# A helical minibinder for ribonuclease P protein component 3

The binder covers a largely helical surface of ribonuclease P protein component 3 from a Thorarchaeota archaeon. Here the target's nonpolar L24, V132, A177, F180 and I184 lie alongside a stretch carrying L137 and the basic R139, K144 and R147.

Target sequence: MVTDLYVHATETNVDLFAQMASALGIDTIAAPSPQDADPVRYLDRVKIVRRVDLRGKIISALKTQTLQNRRCAVILAVPLRGVNTANWAAEDPRIDLLTVTSTNREHQLKTTTAHLAADGDTALEIPLRPLVINRGLDRSLILKAFREAVSVALSAGMQVVISSHARHPLEMRSGPAIEFVGTILELDRKYCRDAMRWADNRISRNEQRLDPDFIAPGLEVVRRGVHR

The binder has 79 residues, arranged as two helices joined by a loop.

Starting sequence: NSKDDIKEDMKIQIKIMMKDAMKLLKEILEDIKEELKNNKKLSKEDIEYFKQIEKEIEENIEKAMKELEDFEEFEEFFQ

Folding the sequences together gives this model.
């Protein structure tokens, strides 16, 4: 199972992303979608799940966004911006990803955050696109920041995943291509394959939140039949 | 038959994506080499770090090239 946890699809081009995913052997992609769209869709046998990236730094506002999206989003992500919001996100079981978004030292993954995320089963997301579209010193510094974040995550036992963050289907990469890129981020190829499996398992688990009978993780309303 | 054609198309796509990944690694390597040559905004610690990354990237490109060669030899054997 090969999963890309972020493509920047719109409703006008999502079919082009699905066609590229099919051609690359990618089984599942996560993308933003309108609130009235099905949070799980299939195009060209590619599974497309709704992803929401939370906005802002105020924890009470982030909690509100989490509540508003828990029944309509499969993947919730928080960009790394500062230790307080990152620690909250790492501890909240509804948050799936902490995304590296800049080379700013204040936005770097801290050891304490990585330990919280390891315990909370929150993954560090490394976006590929910044390495693809930048050049020169900027690209070299981005690579350093990614390697430092991966080192911190791995030392704490925090899961690491790589996603394309593609804004155009041509920016997407196959599983084997991600494995090669992972090797310059201090990840071996087996780890990269296992991370895509983690992503697939996480998506399957999170689809339970879309069930109308779902109340909270590990708590379900009993109806006609057996529920978990 | 179309099943064999799909399988062959996937193998061609995998080769293209592997070569594209190597191209990206080579571009990253060239950036690092250029920054090391200029030394304009790098601290001593950054210079040491980028020299280490340069070596790691060169080794990974060599490994990727060997795997592509082995993949191509395997296909020729079974044709």
């Amino acid at each position: 199972m090969v999963t890309d946890l972020y493509v920047h699809a719109t409703e006008t081009n999502v079919d082009l992303f699905a066609q590229m995913a099919s051609a690359l052997g990618i089984d599942t992609i996560a993308a933003p979608s309108p609130q009235d769209a099905d949070p799980v869709r299939y195009l060209d046998r590619v599974k497309i799940v709704r992803r929401v990236d939370l906005r802002g730094k105020i924890i009470s506002a982030l909690k509100t966004q989490t509540l508003q999206n828990r029944r309509c989003a499969v993947i919730l992500a928080v960009p790394l911006r500062g230790v307080n919001t990152a620690n909250w996100a790492a501890e909240d079981p509804r948050i799936d990803l902490l995304t590296v978004t800049s080379t700013n030292r204040e936005h770097q993954l801290k050891t304490t955050t990585a330990h919280l995320a390891a315990d909370g089963d929150t993954a560090l997301e490394i976006p590929l696109r910044p390495l693809v579209i930048n050049r020169g010193l900027d690209r070299s510094l981005i690579l350093k920041a990614f390697r430092e974040a991966v080192s911190v995550a791995l030392s704490a036992g925090m899961q690491v995943v790589i996603s394309s963050h593609a804004r155009h289907p041509l920016e997407m990469r196959s599983g084997p291509a991600i494995e090669f890129v992972g090797t310059i981020l201090e990840l071996d190829r087996k780890y990269c394959r296992d991370a895509m499996r983690w992503a697939d398992n996480r998506i399957s688990r999170n689809e339970q939140r879309l069930d109308p009978d779902f109340i909270a993780p590990g708590l379900e309303v009993v109806r006609r039949g057996v529920h978990r | 038959n179309s099943k064999d054609d799909i399988k062959e198309d996937m193998k061609i796509q995998i080769k293209i994506m592997m070569k594209d990944a190597m191209k990206l690694l080579k571009e990253i390597l060239e950036d690092i080499k250029e920054e090391l040559k200029n030394n304009k905004k790098l601290s001593k610690e950054d210079i040491e770090y980028f020299k280490q990354i340069e070596k790691e990237i060169e080794e990974n490109i060599e490994k990727a090239m060997k795997e592509l060669e082995d993949f191509e030899e395997f296909e020729e054997f079974f044709q």

All structures and binding changes here are computed by a model, not measured. Each design is compared with the baseline, the best design so far.

## A21V and L42I

The pair A21V and L42I is computed to be strongly favorable. In the first helix, V21 keeps alanine's contact with target A177, while I42 in the loop settles against target L137, which leucine only grazed. Binder M18 and I28 also gain contacts with target A177 and I184, respectively. Closer nonpolar packing is a plausible cause, though neither edit is tested alone. Both enter the baseline.

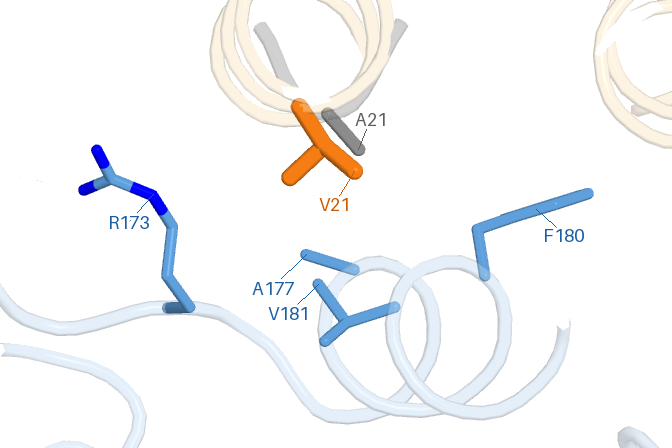
A21V near target R173, A177, F180 and V181, with the old side chain gray, the new one orange and target residues blue. These views use one predicted model apiece and draw its polar contacts as dashes; only those that persist from model to model count as bonds in the text.

## L25M, I28L and Q52F

With L25M, I28L and Q52F, the design scores far below the baseline and has no reliably predicted placement. Binder L25 and I28 both rested against target I184, whereas Q52 had no lasting partner. The first two edits preserve hydrophobicity but alter shape, which may matter in a close fit.

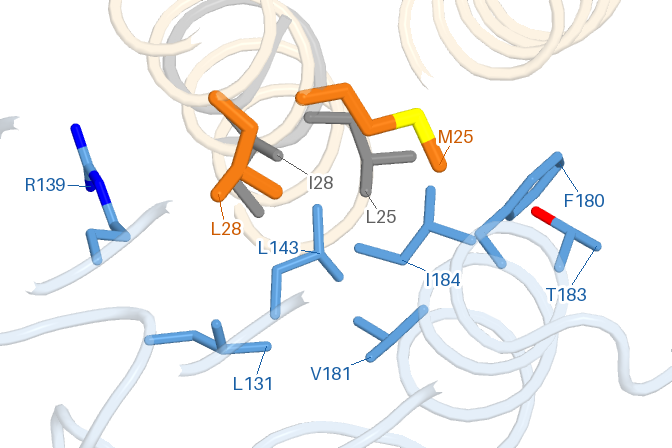
I28L and L25M near target R139, F180 and I184.

## E27D and Y49F

Combining E27D and Y49F is computed to be very unfavorable. The shorter D27 hardly reaches target R139, losing glutamate's salt bridge. F49 lies against target K144 and R147 but lacks the hydroxyl that hydrogen-bonded to R147. Either polar loss could contribute.

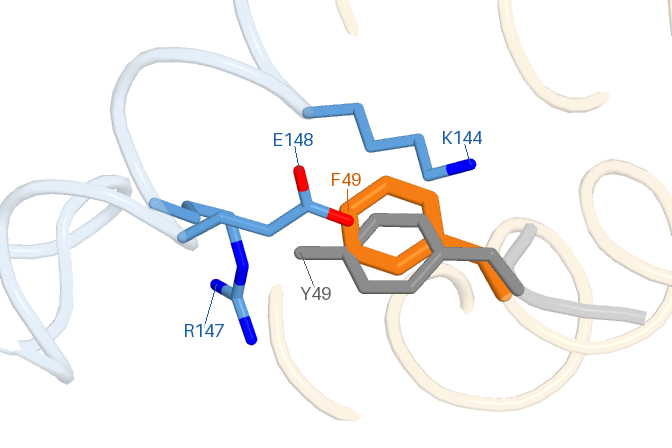
Y49F near target K144, R147 and E148.

## E35N and I53W

The design carrying E35N and I53W scores below the baseline. N35 still touches target L137 but trades a hydrogen bond to its backbone for one to target S140. W53 spreads beyond target R147 to L143 and K144. Elsewhere, binder I28 leaves target I184 and binder A64 leaves target F180, suggesting that local gains come at the expense of the wider fit.

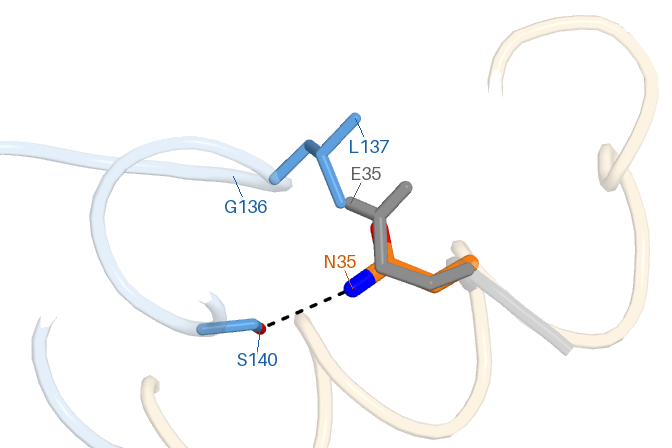
E35N near target G136, L137 and S140.

## D31T, E35F and Y49K

Together, D31T, E35F and Y49K score far below the baseline, leaving the binding arrangement uncertain. Binder D31 had a salt bridge with target R139 and a hydrogen bond to the target G136 backbone. The edits remove that carboxylate and the one beside target L137, and put lysine where tyrosine met target K144 and R147. A poorer charge match is a reasonable inference.

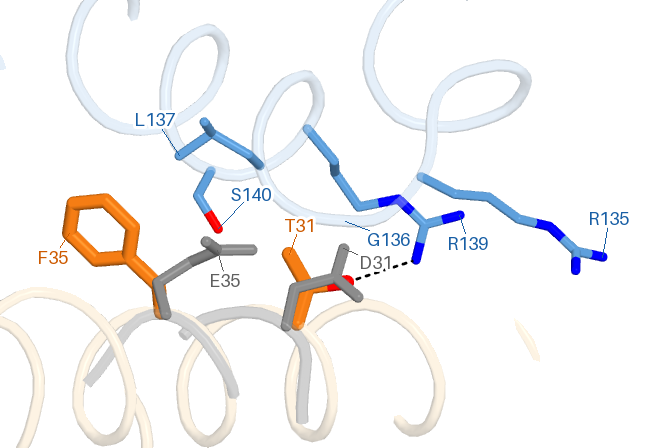
D31T and E35F near target G136, L137 and R139.

## E35F, F50W and E56K

The combination of E35F, F50W and E56K is computed to be strongly unfavorable, with no dependable model of the complex. F35 cannot make glutamate's hydrogen bond, and W50 enlarges the ring that met target S140. Binder E56 lay near the like charge of target E186 but paired with target R147, a salt bridge that lysine cannot supply.

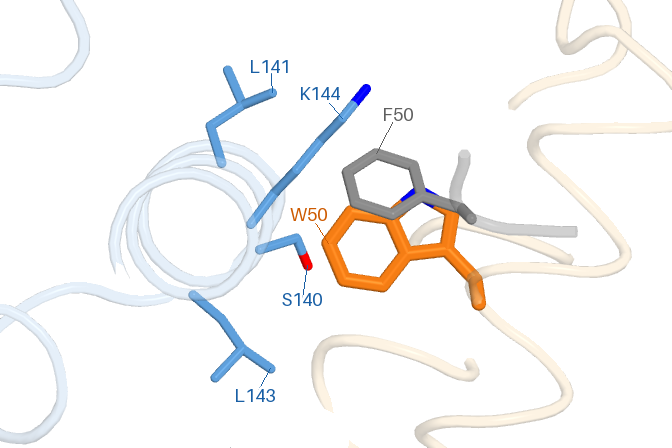
F50W near target S140, L141, L143 and K144.

## I53V, E67R and F74H

A large drop below the baseline score follows I53V, E67R and F74H. V53 still meets target R147, and position 74 has no stable target contact before or after. R67 touches target F180 and R189 but gives up the salt bridge to R189. Binder M18, I28 and I42 also lose the contacts gained in the first design, so the cost may be spread across the interface.

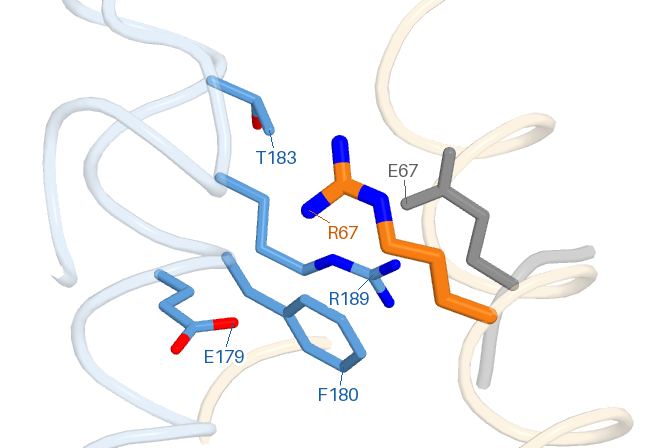
E67R near target F180, T183 and R189.

## M17W, I57W and L68I

Introducing M17W, I57W and L68I is computed to be highly unfavorable, and the binder's position becomes uncertain. Binder M17 fitted against target L24, R173 and A177, binder I57 met target I184, and binder L68 only brushed target F180. The bulky, rigid tryptophans may crowd sites that accommodated slimmer side chains.

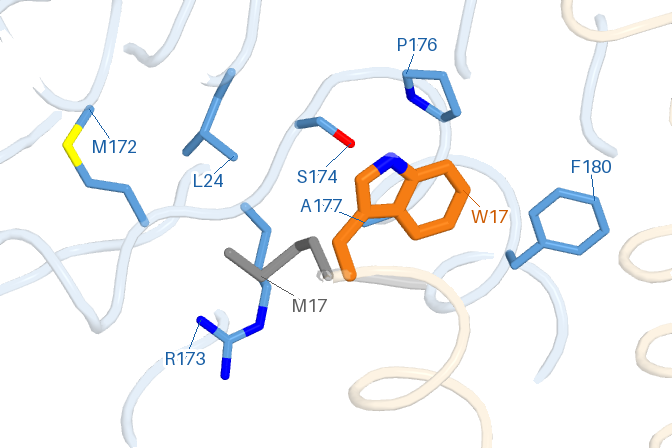
M17W near target L24, R173, S174 and A177.

## A64Q and L68F

With A64Q and L68F, the score is essentially unchanged. Q64 keeps the contact with target F180 and reaches T183, while F68 engages F180 more fully than leucine did. Binder M22 and L25 also meet that ring as binder E67 leaves it. The added contacts bring no clear predicted benefit, and the baseline stays.

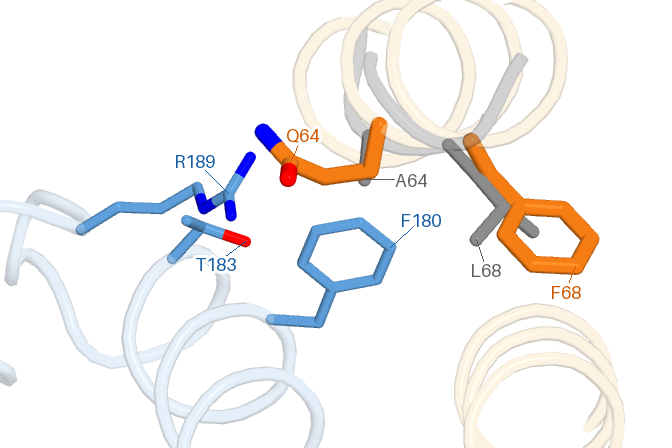
A64Q and L68F near target F180, T183 and R189.

## L25F, Y49E and I53V

The set L25F, Y49E and I53V scores far below the baseline and yields no trustworthy docked structure. F25 adds bulk where leucine met target I184, while E49 and V53 reduce the nonpolar surface available to target K144 and R147. Glutamate should suit those positive charges, but any such benefit does not rescue this combination.

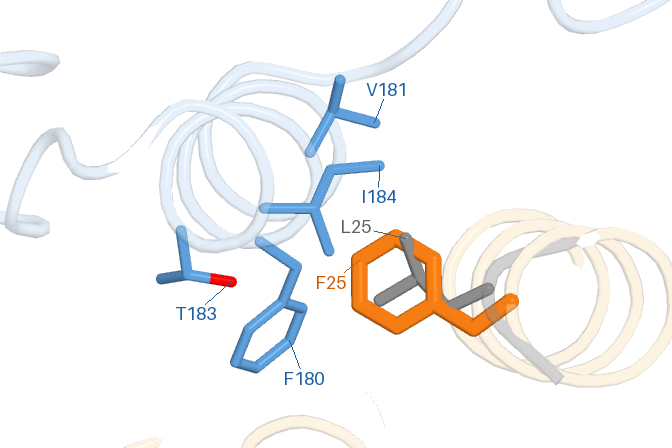
L25F near target F180, V181, T183 and I184.

## L24M, E67S and L68F

Edits L24M, E67S and L68F score about level with the baseline and are not kept. Binder M24 extends from target V132 to L131, and F68 only skims target F180. S67 retains contact with F180 but loses the salt bridge to target R189. That bridge therefore looks dispensable, at least alongside these edits.

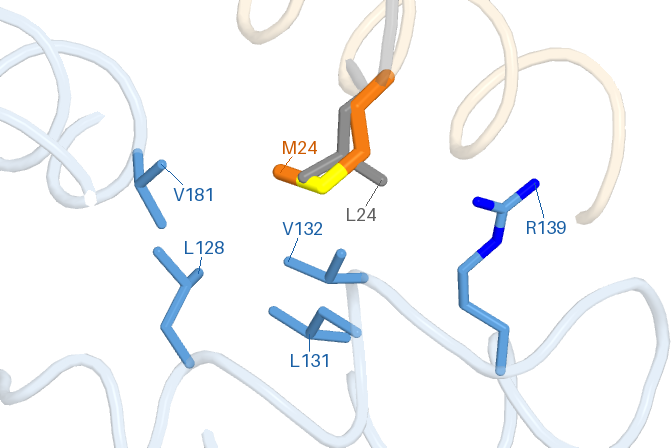
L24M near target L131, V132 and R139.

## Q13K, M17Q and Y49F

The trio Q13K, M17Q and Y49F is computed to be roughly neutral, so the baseline stands. K13 makes firmer contact with target A23. Q17 leaves target A177 but stays against target L24 and R173, adding hydrogen bonds to the target backbone at M172 and S174. F49 again loses the hydrogen bond to target R147, a loss that is either cheap or offset here.

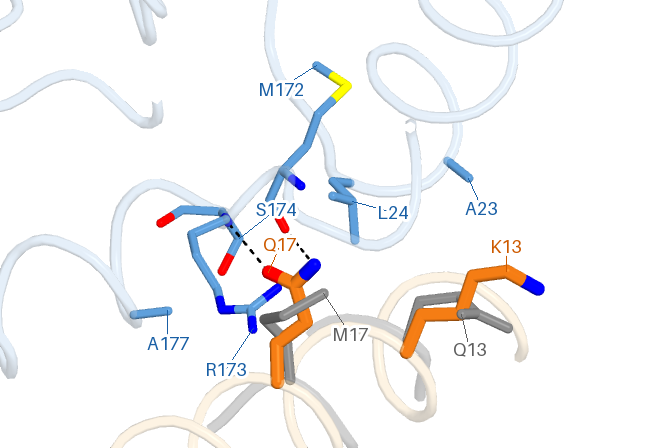
M17Q and Q13K near target A23, L24, M172 and S174.

## F50W and I53R

Pairing F50W with I53R scores far below the baseline. W50 reaches past target S140 to L143, K144 and R147, but R53 replaces a nonpolar contact with a positive charge beside R147. Binder I28 and I57 both lose touch with target I184. Repulsion, crowding or both may be shifting the helices.

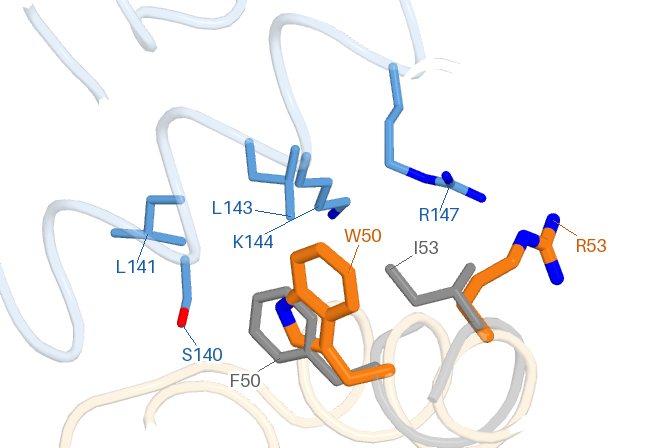
F50W and I53R near target S140, L143, K144 and R147.

## E35Q, Q52F and N60R

The combination of E35Q, Q52F and N60R is computed to be favorable. Q35 stays against target L137 without the backbone hydrogen bond, and F52, like glutamine, has no steady target partner. R60 keeps the hydrogen bond to the target T183 backbone and adds one to that of L187, despite approaching the like charge of target R147.

Farther away, binder K3 and K7 gain contact with target L16, and binder D9 with target L170. Arginine's reach and these distant contacts may both help, but no edit is isolated. All three join the baseline.

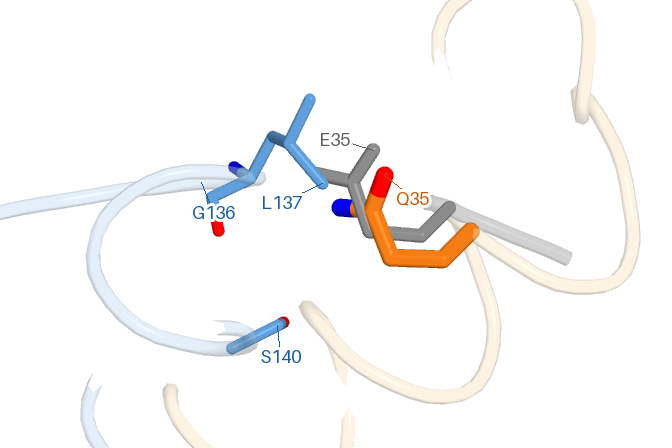
E35Q near target G136, L137 and S140.

## A64I and E67M

Adding A64I and E67M drops the score far below the new baseline. Both new side chains meet target F180, which A64 only grazed and E67 already touched. At the binder's N-terminus, K3 loses its salt bridge to target D15, and K3 and I6 leave target L16. The local contacts do not explain the drop, though the distant losses may contribute.

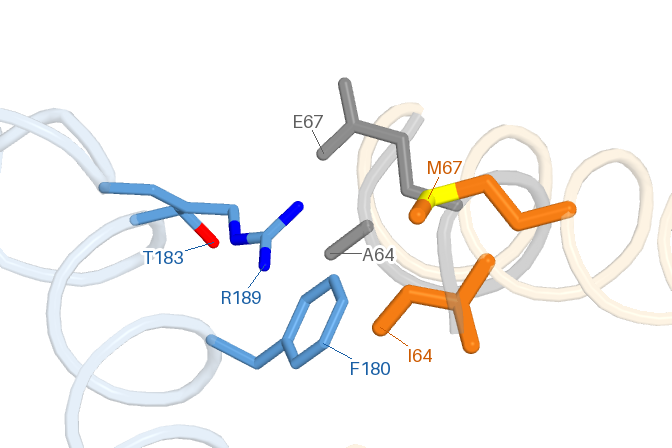
E67M and A64I near target F180, T183 and R189.

## D20N and Y49F

The edits D20N and Y49F are computed to be very unfavorable. N20 loses aspartate's marginal contact with target R173, F49 loses the hydrogen bond to target R147, and the binder's N-terminus again parts from target D15 and L16. Since Y49F also appeared in a neutral design, the missing hydroxyl is an incomplete explanation.

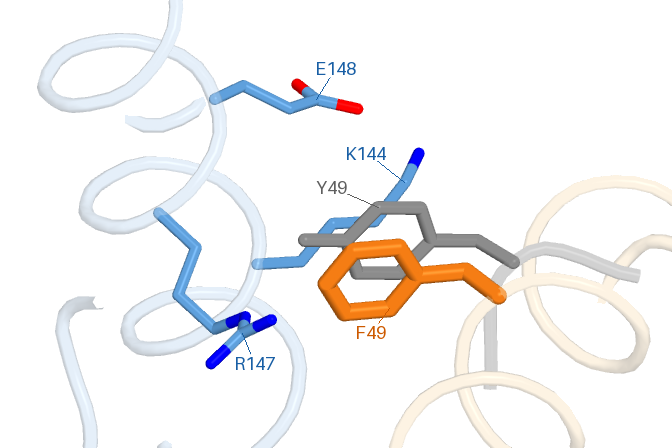
Y49F near target K144, R147 and E148.

## D20N, E27D and I28L

With D20N, E27D and I28L, the design scores far below the baseline and cannot be placed with confidence. The edits remove a charge near target R173, shorten the acid paired with target R139, and reshape the side chain lying against R139 and I184. Each also appeared in another poorly scoring design, but never alone.

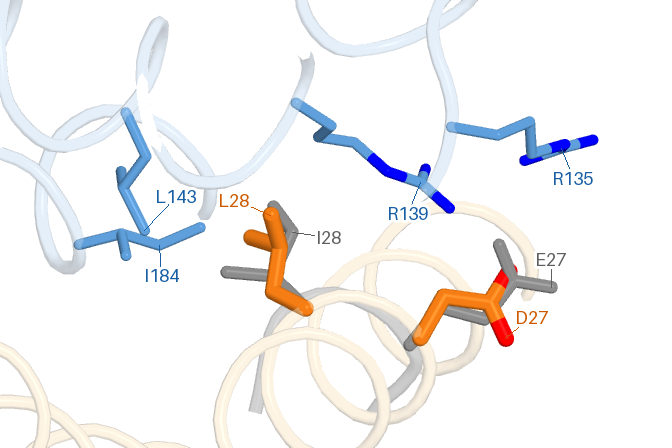
I28L and E27D near target R135, R139, L143 and I184.

## The final design

The best design carries A21V, E35Q, L42I, Q52F and N60R. It scores far above the start, and its interface is predicted with confidence.

Final sequence: NSKDDIKEDMKIQIKIMMKDVMKLLKEILEDIKEQLKNNKKISKEDIEYFKFIEKEIEERIEKAMKELEDFEEFEEFFQ

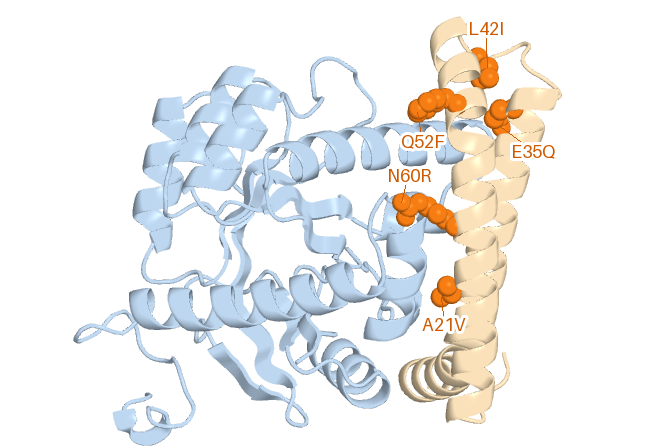
The whole final complex, with the target pale blue, the binder pale orange and side chains that differ from the start as orange spheres.

## What this target wants from a binder

The predictions favor moderately sized nonpolar side chains: binder V21 against target A177, binder L25, I28 and I57 around target I184, and binder I42 against target L137. Binder M17 and L24 extend this surface, and designs with glutamine at 17 or methionine at 24 hold their score. The N-terminal contacts with target D15 and L16 also appear worth preserving.

Along the basic stretch, the predictions favor keeping binder E27 and D31 for target R139, and binder E56 for target R147. Binder D46 pairs with target K144, while binder Y49, F50 and I53 offer aromatic and aliphatic surface to the same stretch. Binder Q35 beside target L137 and R60 reaching the target backbone are favored as part of a group.

Because every edit is tested in combination, the cautions are provisional. Designs score lower with tryptophan at binder positions 17, 50, 53 or 57, phenylalanine at 35, or positive charge at 49, 53, 56 or 67. So do those with conservative changes at 20, 25, 27, 28 or 53, and extra contact with target F180 brings no reliable gain. Overall, the predictions favor a close fit along both helices over added bulk at any one site.